The starting design was an antibody Fv directed against an oxidoreductase of the aldo/keto reductase family from Bacillota. All structures and binding outcomes described here were computed, and none has been measured. Residues are numbered sequentially along each chain, not by an antibody convention.

Target, possibly a single domain of the protein: MMKMVKLNNGVEMPILGFGVFQVTDLAVAQRAVLDAIKSGYRLIDTAQAYGNEEAVGRAIKQSGIDRKELFITTKLWLTDTGYDATKKAFQASLKRLQLDYIDLYLIHQPWGDVHGSWRAMEDLYREGKIRAIGFGSNRP

Starting design: VH: QVQLVQSGAEVKKPGASVKVSCKASGYTFTSRAIHWVRQAPGQGLEWMGYINPRFGDAKYNEKFKGKATMTSDTSASTAYMELSSLRSDDTAVYYCAREAGTDSDGLGYWGQGTTVTVSS VL: DIVMTQSPSTLSASVGDRVTITCKASQSVYSRLAWYQQKPGKAPKLLISDATRLQSGVPSRFSGSGSGTEFTLTISSLQPDDFATYFCQQYSDEPWTFGQGTKLEIK

The Fv sat across a target helix and the loop following it. Target Arg126 lay among heavy-chain Ala33, Tyr50, Glu99 and Ser104 and light-chain Trp96, forming a salt bridge with the glutamate. On one side, CDR-H2 covered target Tyr125 and the neighbouring loops. On the other, CDR-L1 met target Tyr83, His115, Arg119 and Asp123. Each design was built from, and compared with, the best one so far, termed the reference.

## Design 1

Heavy-chain A33D with light-chain Y30L+E94R was predicted to weaken binding greatly. In the reference, heavy-chain Ala33 lay against target Arg126, light-chain Tyr30 hydrogen-bonded to target His115, and light-chain Glu94 sat near the like charge of target Glu122. The variant could not be placed reliably, but crowding at the alanine site may have outweighed any benefit of reversing that charge.

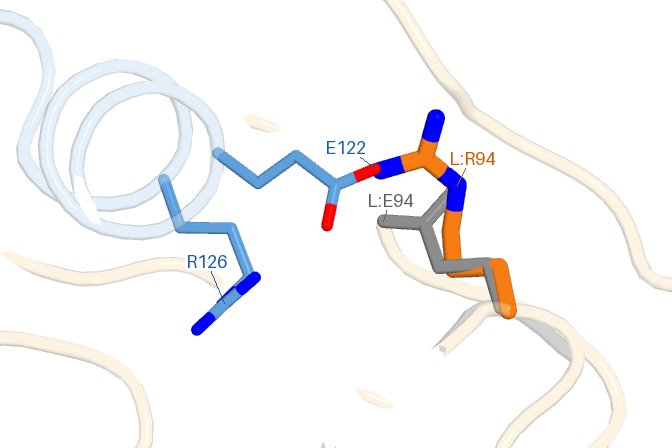
Light-chain E94R is overlaid on the reference pose near target Glu122 and Arg126, with the old side chain gray, the new one orange and target residues blue. Throughout, dashed lines are the polar contacts of just the one model drawn; the text goes by what most predictions agree on, which may be fewer bonds.

## Design 2

Light-chain Y30W+R32D+D93S left predicted binding about the same. The tryptophan still rested on target His115, without the tyrosine's hydrogen bond. Light-chain Arg32 had bonded to target Tyr83 and Asp123, whereas aspartate hydrogen-bonded to target His115 and paired with Arg119, so one salt bridge may have compensated for another. The serine made no lasting contact.

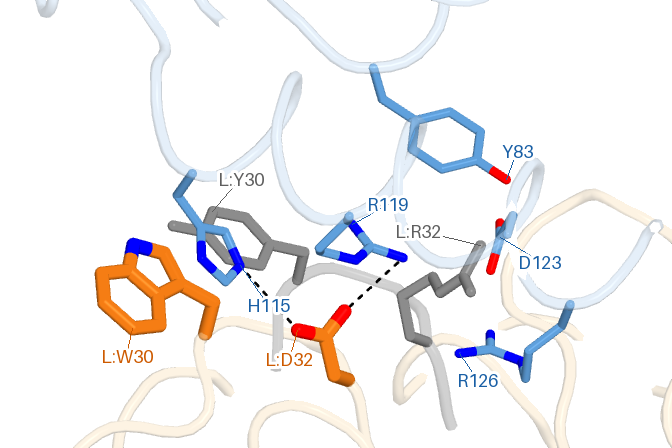
Light-chain R32D and Y30W are shown with target His115, Arg119 and Asp123.

## Design 3

With heavy-chain R32K+F55I, predicted binding was far weaker. Heavy-chain Arg32 had only grazed the target, whereas Phe55 had rested against target Tyr101, Gly128, Ile130 and Arg131. Replacing that flat ring with a branched side chain was the likelier cause, although no dependable pose emerged.

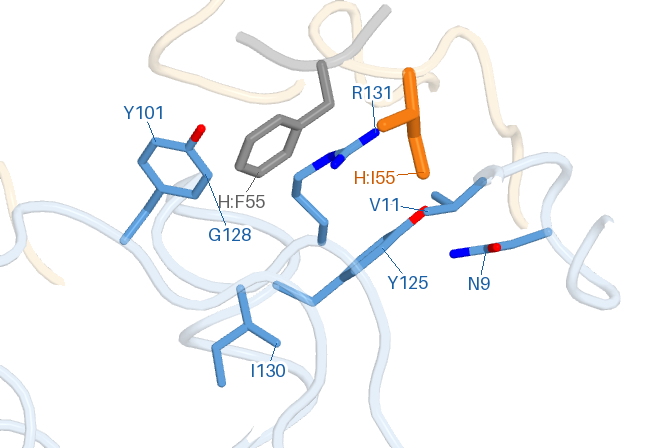
Heavy-chain F55I is shown among target Tyr101, Gly128, Ile130 and Arg131.

## Design 4

Heavy-chain D57E with light-chain D93E made little difference to predicted binding. The longer heavy-chain acid exchanged a hydrogen bond to target Tyr125 for a salt bridge to Arg131, apparently an even trade. Light-chain position 93 remained peripheral.

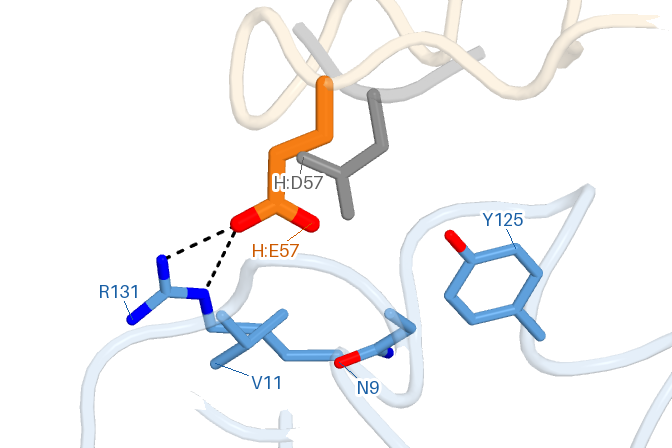
Heavy-chain D57E appears beside target Tyr125 and Arg131.

## Design 5

Heavy-chain R54N+D57I+S104N was expected to bind about as well as the reference. Asn54 kept a hydrogen bond to the backbone of target Gly128 but lacked the arginine's salt bridge to target Asp100. Ile57 lay against target Val11, Tyr125 and Arg131, and Asn104 added a hydrogen bond to target Asp123. These gains plausibly balanced the losses.

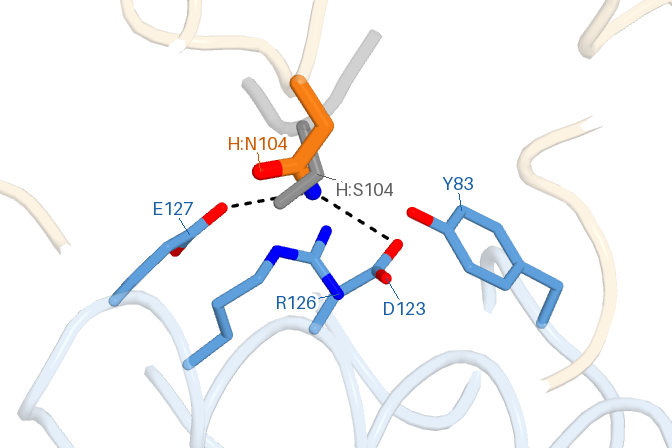
Heavy-chain S104N is drawn with target Asp123 and Arg126.

## Design 6

Heavy-chain S31D+F55Y+S104T was expected to be a much weaker binder. Ser31 had been marginal, but Phe55 had covered the target loop around Gly128, and Ser104 had hydrogen-bonded to target Arg126. Extra bulk at either site may have interfered, though the modelled complex was too uncertain to tell.

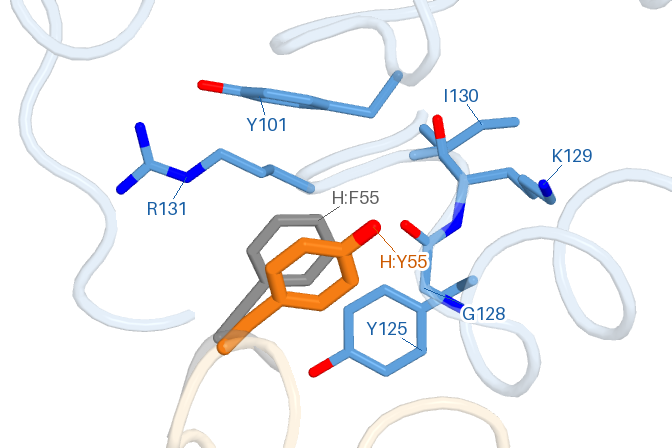
Heavy-chain F55Y is overlaid on the reference pose near target Tyr101, Gly128 and Arg131.

## Design 7

Combining heavy-chain Y50M with light-chain R32F was predicted to weaken binding sharply. The substitutions removed an aromatic ring from target Tyr125 and Arg126 and a positive partner from target Asp123. Either loss could have mattered, and the new contacts could not be established.

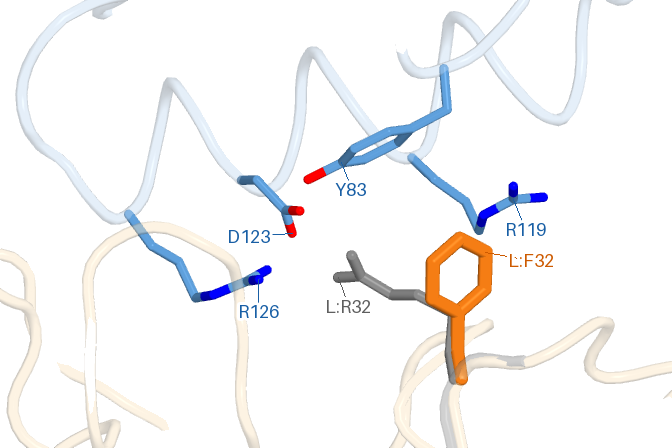
Light-chain R32F is overlaid on the reference pose beside target Tyr83, Arg119 and Asp123.

## Design 8

Heavy-chain Y50R with light-chain R32M gave far weaker predicted binding. No reliable pose was obtained, but arginine in place of the tyrosine would have brought positive charge toward target Arg126, and methionine could not have kept the salt bridge to target Asp123.

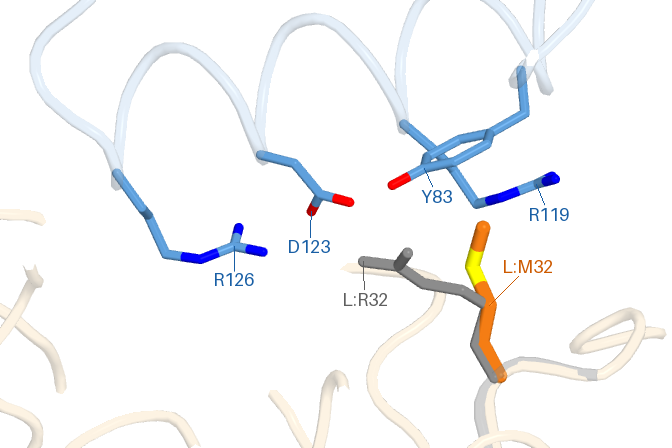
Light-chain R32M is overlaid on the reference pose near target Asp123 and Arg126.

## Design 9

Heavy-chain D57S with light-chain R32Y was expected to be a weaker binder. Its placement was uncertain. Since heavy-chain position 57 had accepted other residues, suspicion fell on the loss of the light-chain arginine and its pairing with target Asp123.

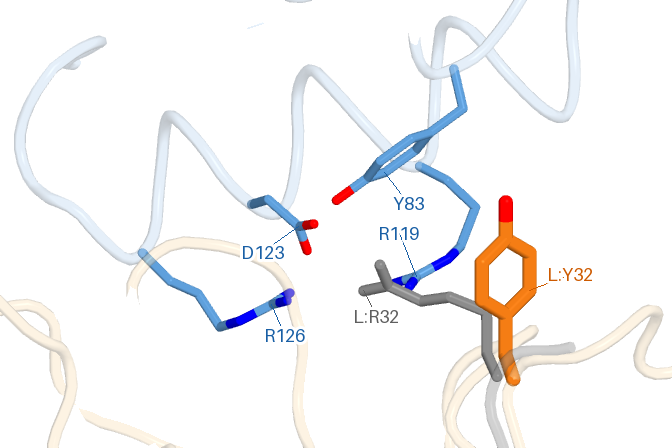
Light-chain R32Y is shown with target Tyr83, Arg119 and Asp123.

## Design 10

Light-chain R32K+D93Q was predicted to weaken binding. Lysine preserved the positive charge and the hydrogen bond to target Tyr83, but not the salt bridge to target Asp123, while the glutamine found no stable partner. Charge alone thus seemed insufficient without the geometry to form an ion pair.

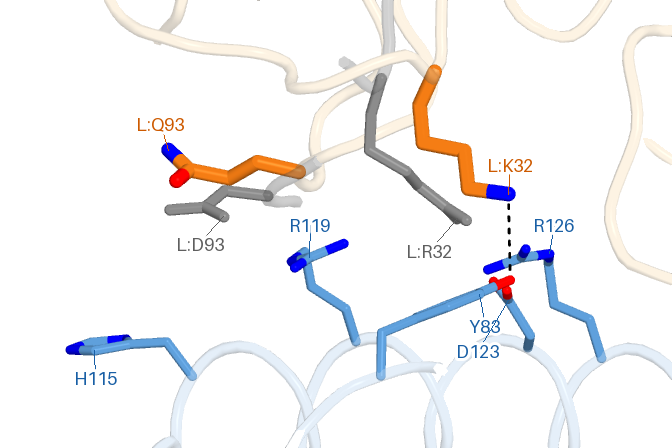
Light-chain R32K and D93Q appear with target Tyr83, His115 and Asp123.

## Design 11

For heavy-chain D57E+S104Y with light-chain W96S, predicted binding was much weaker. D57E had been tolerated in design 4, and the other substitutions both altered residues touching target Arg126. The tyrosine may have crowded that arginine as the tryptophan's support was removed, but no trustworthy structure was available to confirm this.

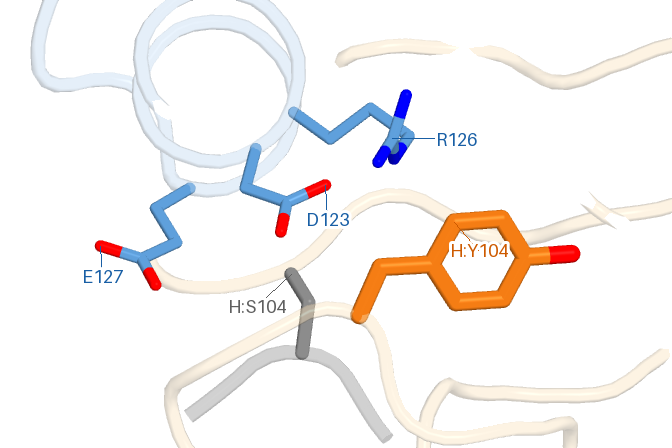
Heavy-chain S104Y is drawn beside target Asp123, Arg126 and Glu127.

## Design 12

Heavy-chain F55M+E99D was predicted to weaken binding severely. Methionine removed the ring lying against target Tyr101 and Gly128, and the shorter acid may have struggled to reach target Arg126. The variant's pose was unresolved, and the starting design remained the reference.

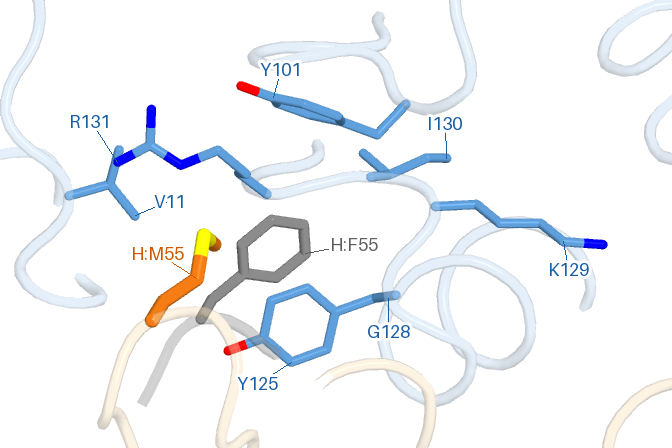
Heavy-chain F55M is shown among target Tyr101, Gly128 and Arg131.

## Design 13

Heavy-chain D105K was predicted to strengthen binding, and this design became the reference. The aspartate had made no persistent contact, whereas lysine lay against target Asp123 and formed a salt bridge with target Glu127. Complementing this acidic patch apparently outweighed both the lysine's proximity to target Lys87 and the loss of that residue's salt bridge with heavy-chain Asp103.

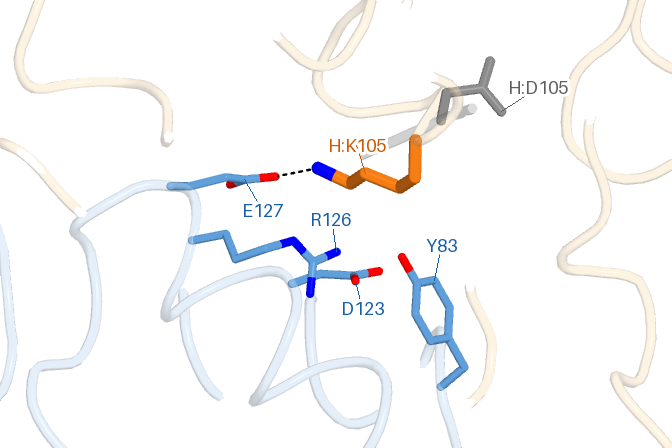
Heavy-chain D105K appears with target Asp123, Arg126 and Glu127.

## Design 14

With heavy-chain F55Y alone, predicted binding was weaker. Tyrosine gained hydrogen bonds to the backbone of target Gly128 and Arg131, but its ring contacted target Tyr125 in place of Tyr101. The altered packing, or the cost of stripping water from a hydroxyl, may have exceeded the value of those bonds. Phenylalanine was retained.

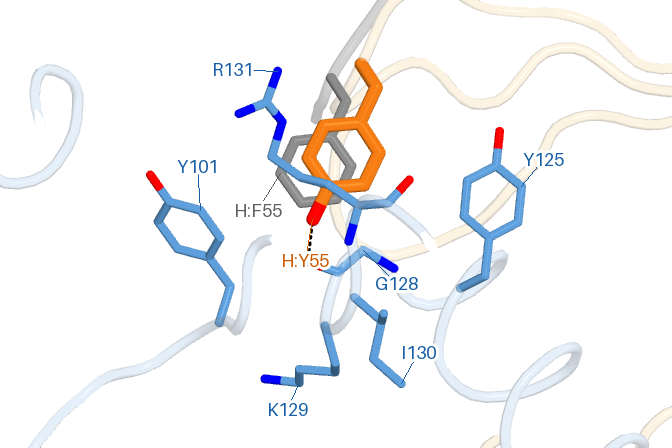
Heavy-chain F55Y is shown with target Tyr101, Tyr125, Gly128 and Arg131.

## Design 15

Heavy-chain R32F+D57Q with light-chain S92D was expected to be a stronger binder, and all three substitutions were carried forward. Light-chain Asp92 kept its backbone hydrogen bond to target Arg119, adding a salt bridge to it and a hydrogen bond to target His115. Heavy-chain Gln57 rested on target Tyr125 and bonded to the backbone of Arg131, both of which the reference's aspartate had only brushed. Heavy-chain Phe32 made no consistent contact, so the other two substitutions offered the likelier explanation, although neither was isolated.

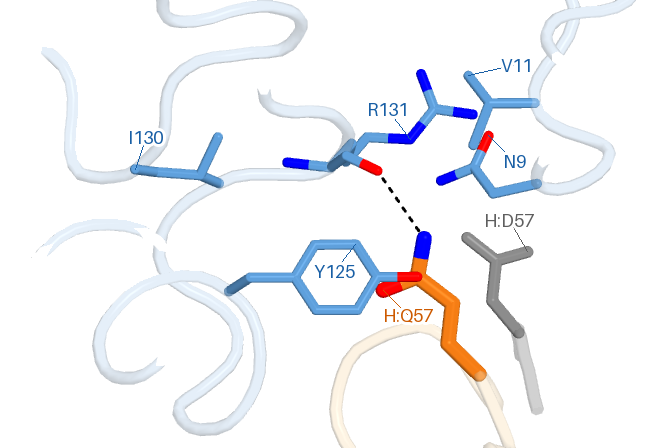
Heavy-chain D57Q is drawn with target Val11, Tyr125 and Arg131.

## Design 16

Heavy-chain Q57L left predicted binding essentially unchanged. Leucine gave up the hydrogen bond to the backbone of target Arg131 but touched target Val11 as well as Tyr125, suggesting that nonpolar packing could replace the polar contact. The reference kept its glutamine.

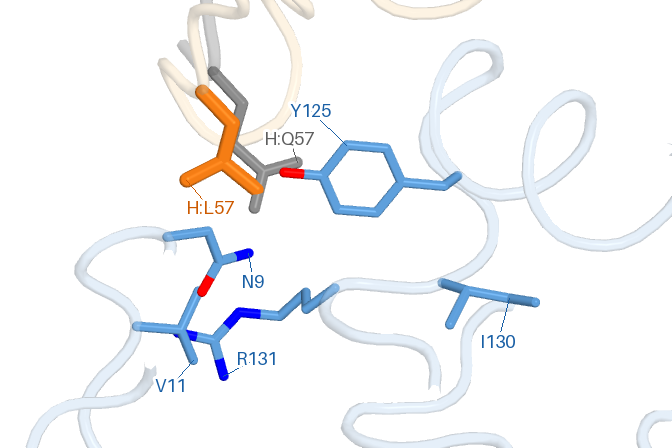
Heavy-chain Q57L appears beside target Val11, Tyr125 and Arg131.

## Design 17

Heavy-chain N52V+K105H was predicted to strengthen binding, and both substitutions were kept. Valine replaced a hydrogen bond to the backbone of target Tyr125 with packing against that residue. Histidine lost the salt bridge to target Glu127 but hydrogen-bonded to target Tyr83 and Asp123. Being largely neutral, it probably also eased repulsion from target Lys87 and Arg126. The contributions of the two substitutions could not be separated.

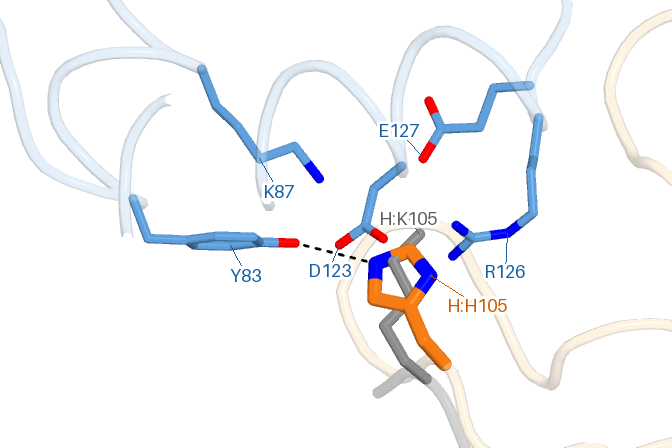
Heavy-chain K105H is shown with target Tyr83, Lys87, Asp123 and Glu127.

## The resulting interface

Design 17 was the best overall, with predicted binding far stronger than at the start. It carried heavy-chain R32F+N52V+D57Q+D105H and light-chain S92D.

Final design: VH: QVQLVQSGAEVKKPGASVKVSCKASGYTFTSFAIHWVRQAPGQGLEWMGYIVPRFGQAKYNEKFKGKATMTSDTSASTAYMELSSLRSDDTAVYYCAREAGTDSHGLGYWGQGTTVTVSS VL: DIVMTQSPSTLSASVGDRVTITCKASQSVYSRLAWYQQKPGKAPKLLISDATRLQSGVPSRFSGSGSGTEFTLTISSLQPDDFATYFCQQYDDEPWTFGQGTKLEIK

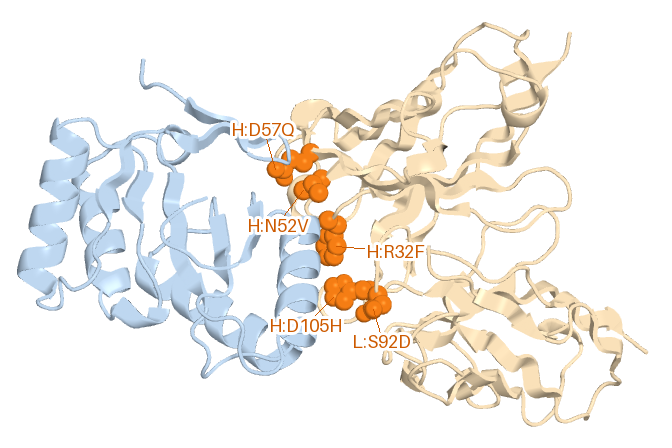
The final complex is shown with the target pale blue, the binder pale orange and side chains that differ from the start as orange spheres.

Taken together, the predictions favored enclosing target Arg126 with a small residue at heavy-chain position 33, glutamate at heavy-chain 99, and aromatic rings at heavy-chain 50 and light-chain 96. Every design altering these residues fared much worse, although each also carried other substitutions. Against the target loops, phenylalanine was preferred at heavy-chain 55, even over tyrosine. Light-chain position 32 appeared to need a salt bridge, as made by arginine with target Asp123 or by aspartate with target Arg119.

Around this core, the favored combinations placed an acid at light-chain 92 beside target Arg119, valine at heavy-chain 52 against target Tyr125, and a hydrogen-bond donor at heavy-chain 105 facing the acidic patch. Heavy-chain 57 accepted both polar and aliphatic side chains. The predictions argued against an acid at heavy-chain 105, against crowding or uncovering target Arg126, and against assuming that conservative substitutions in the core would be harmless.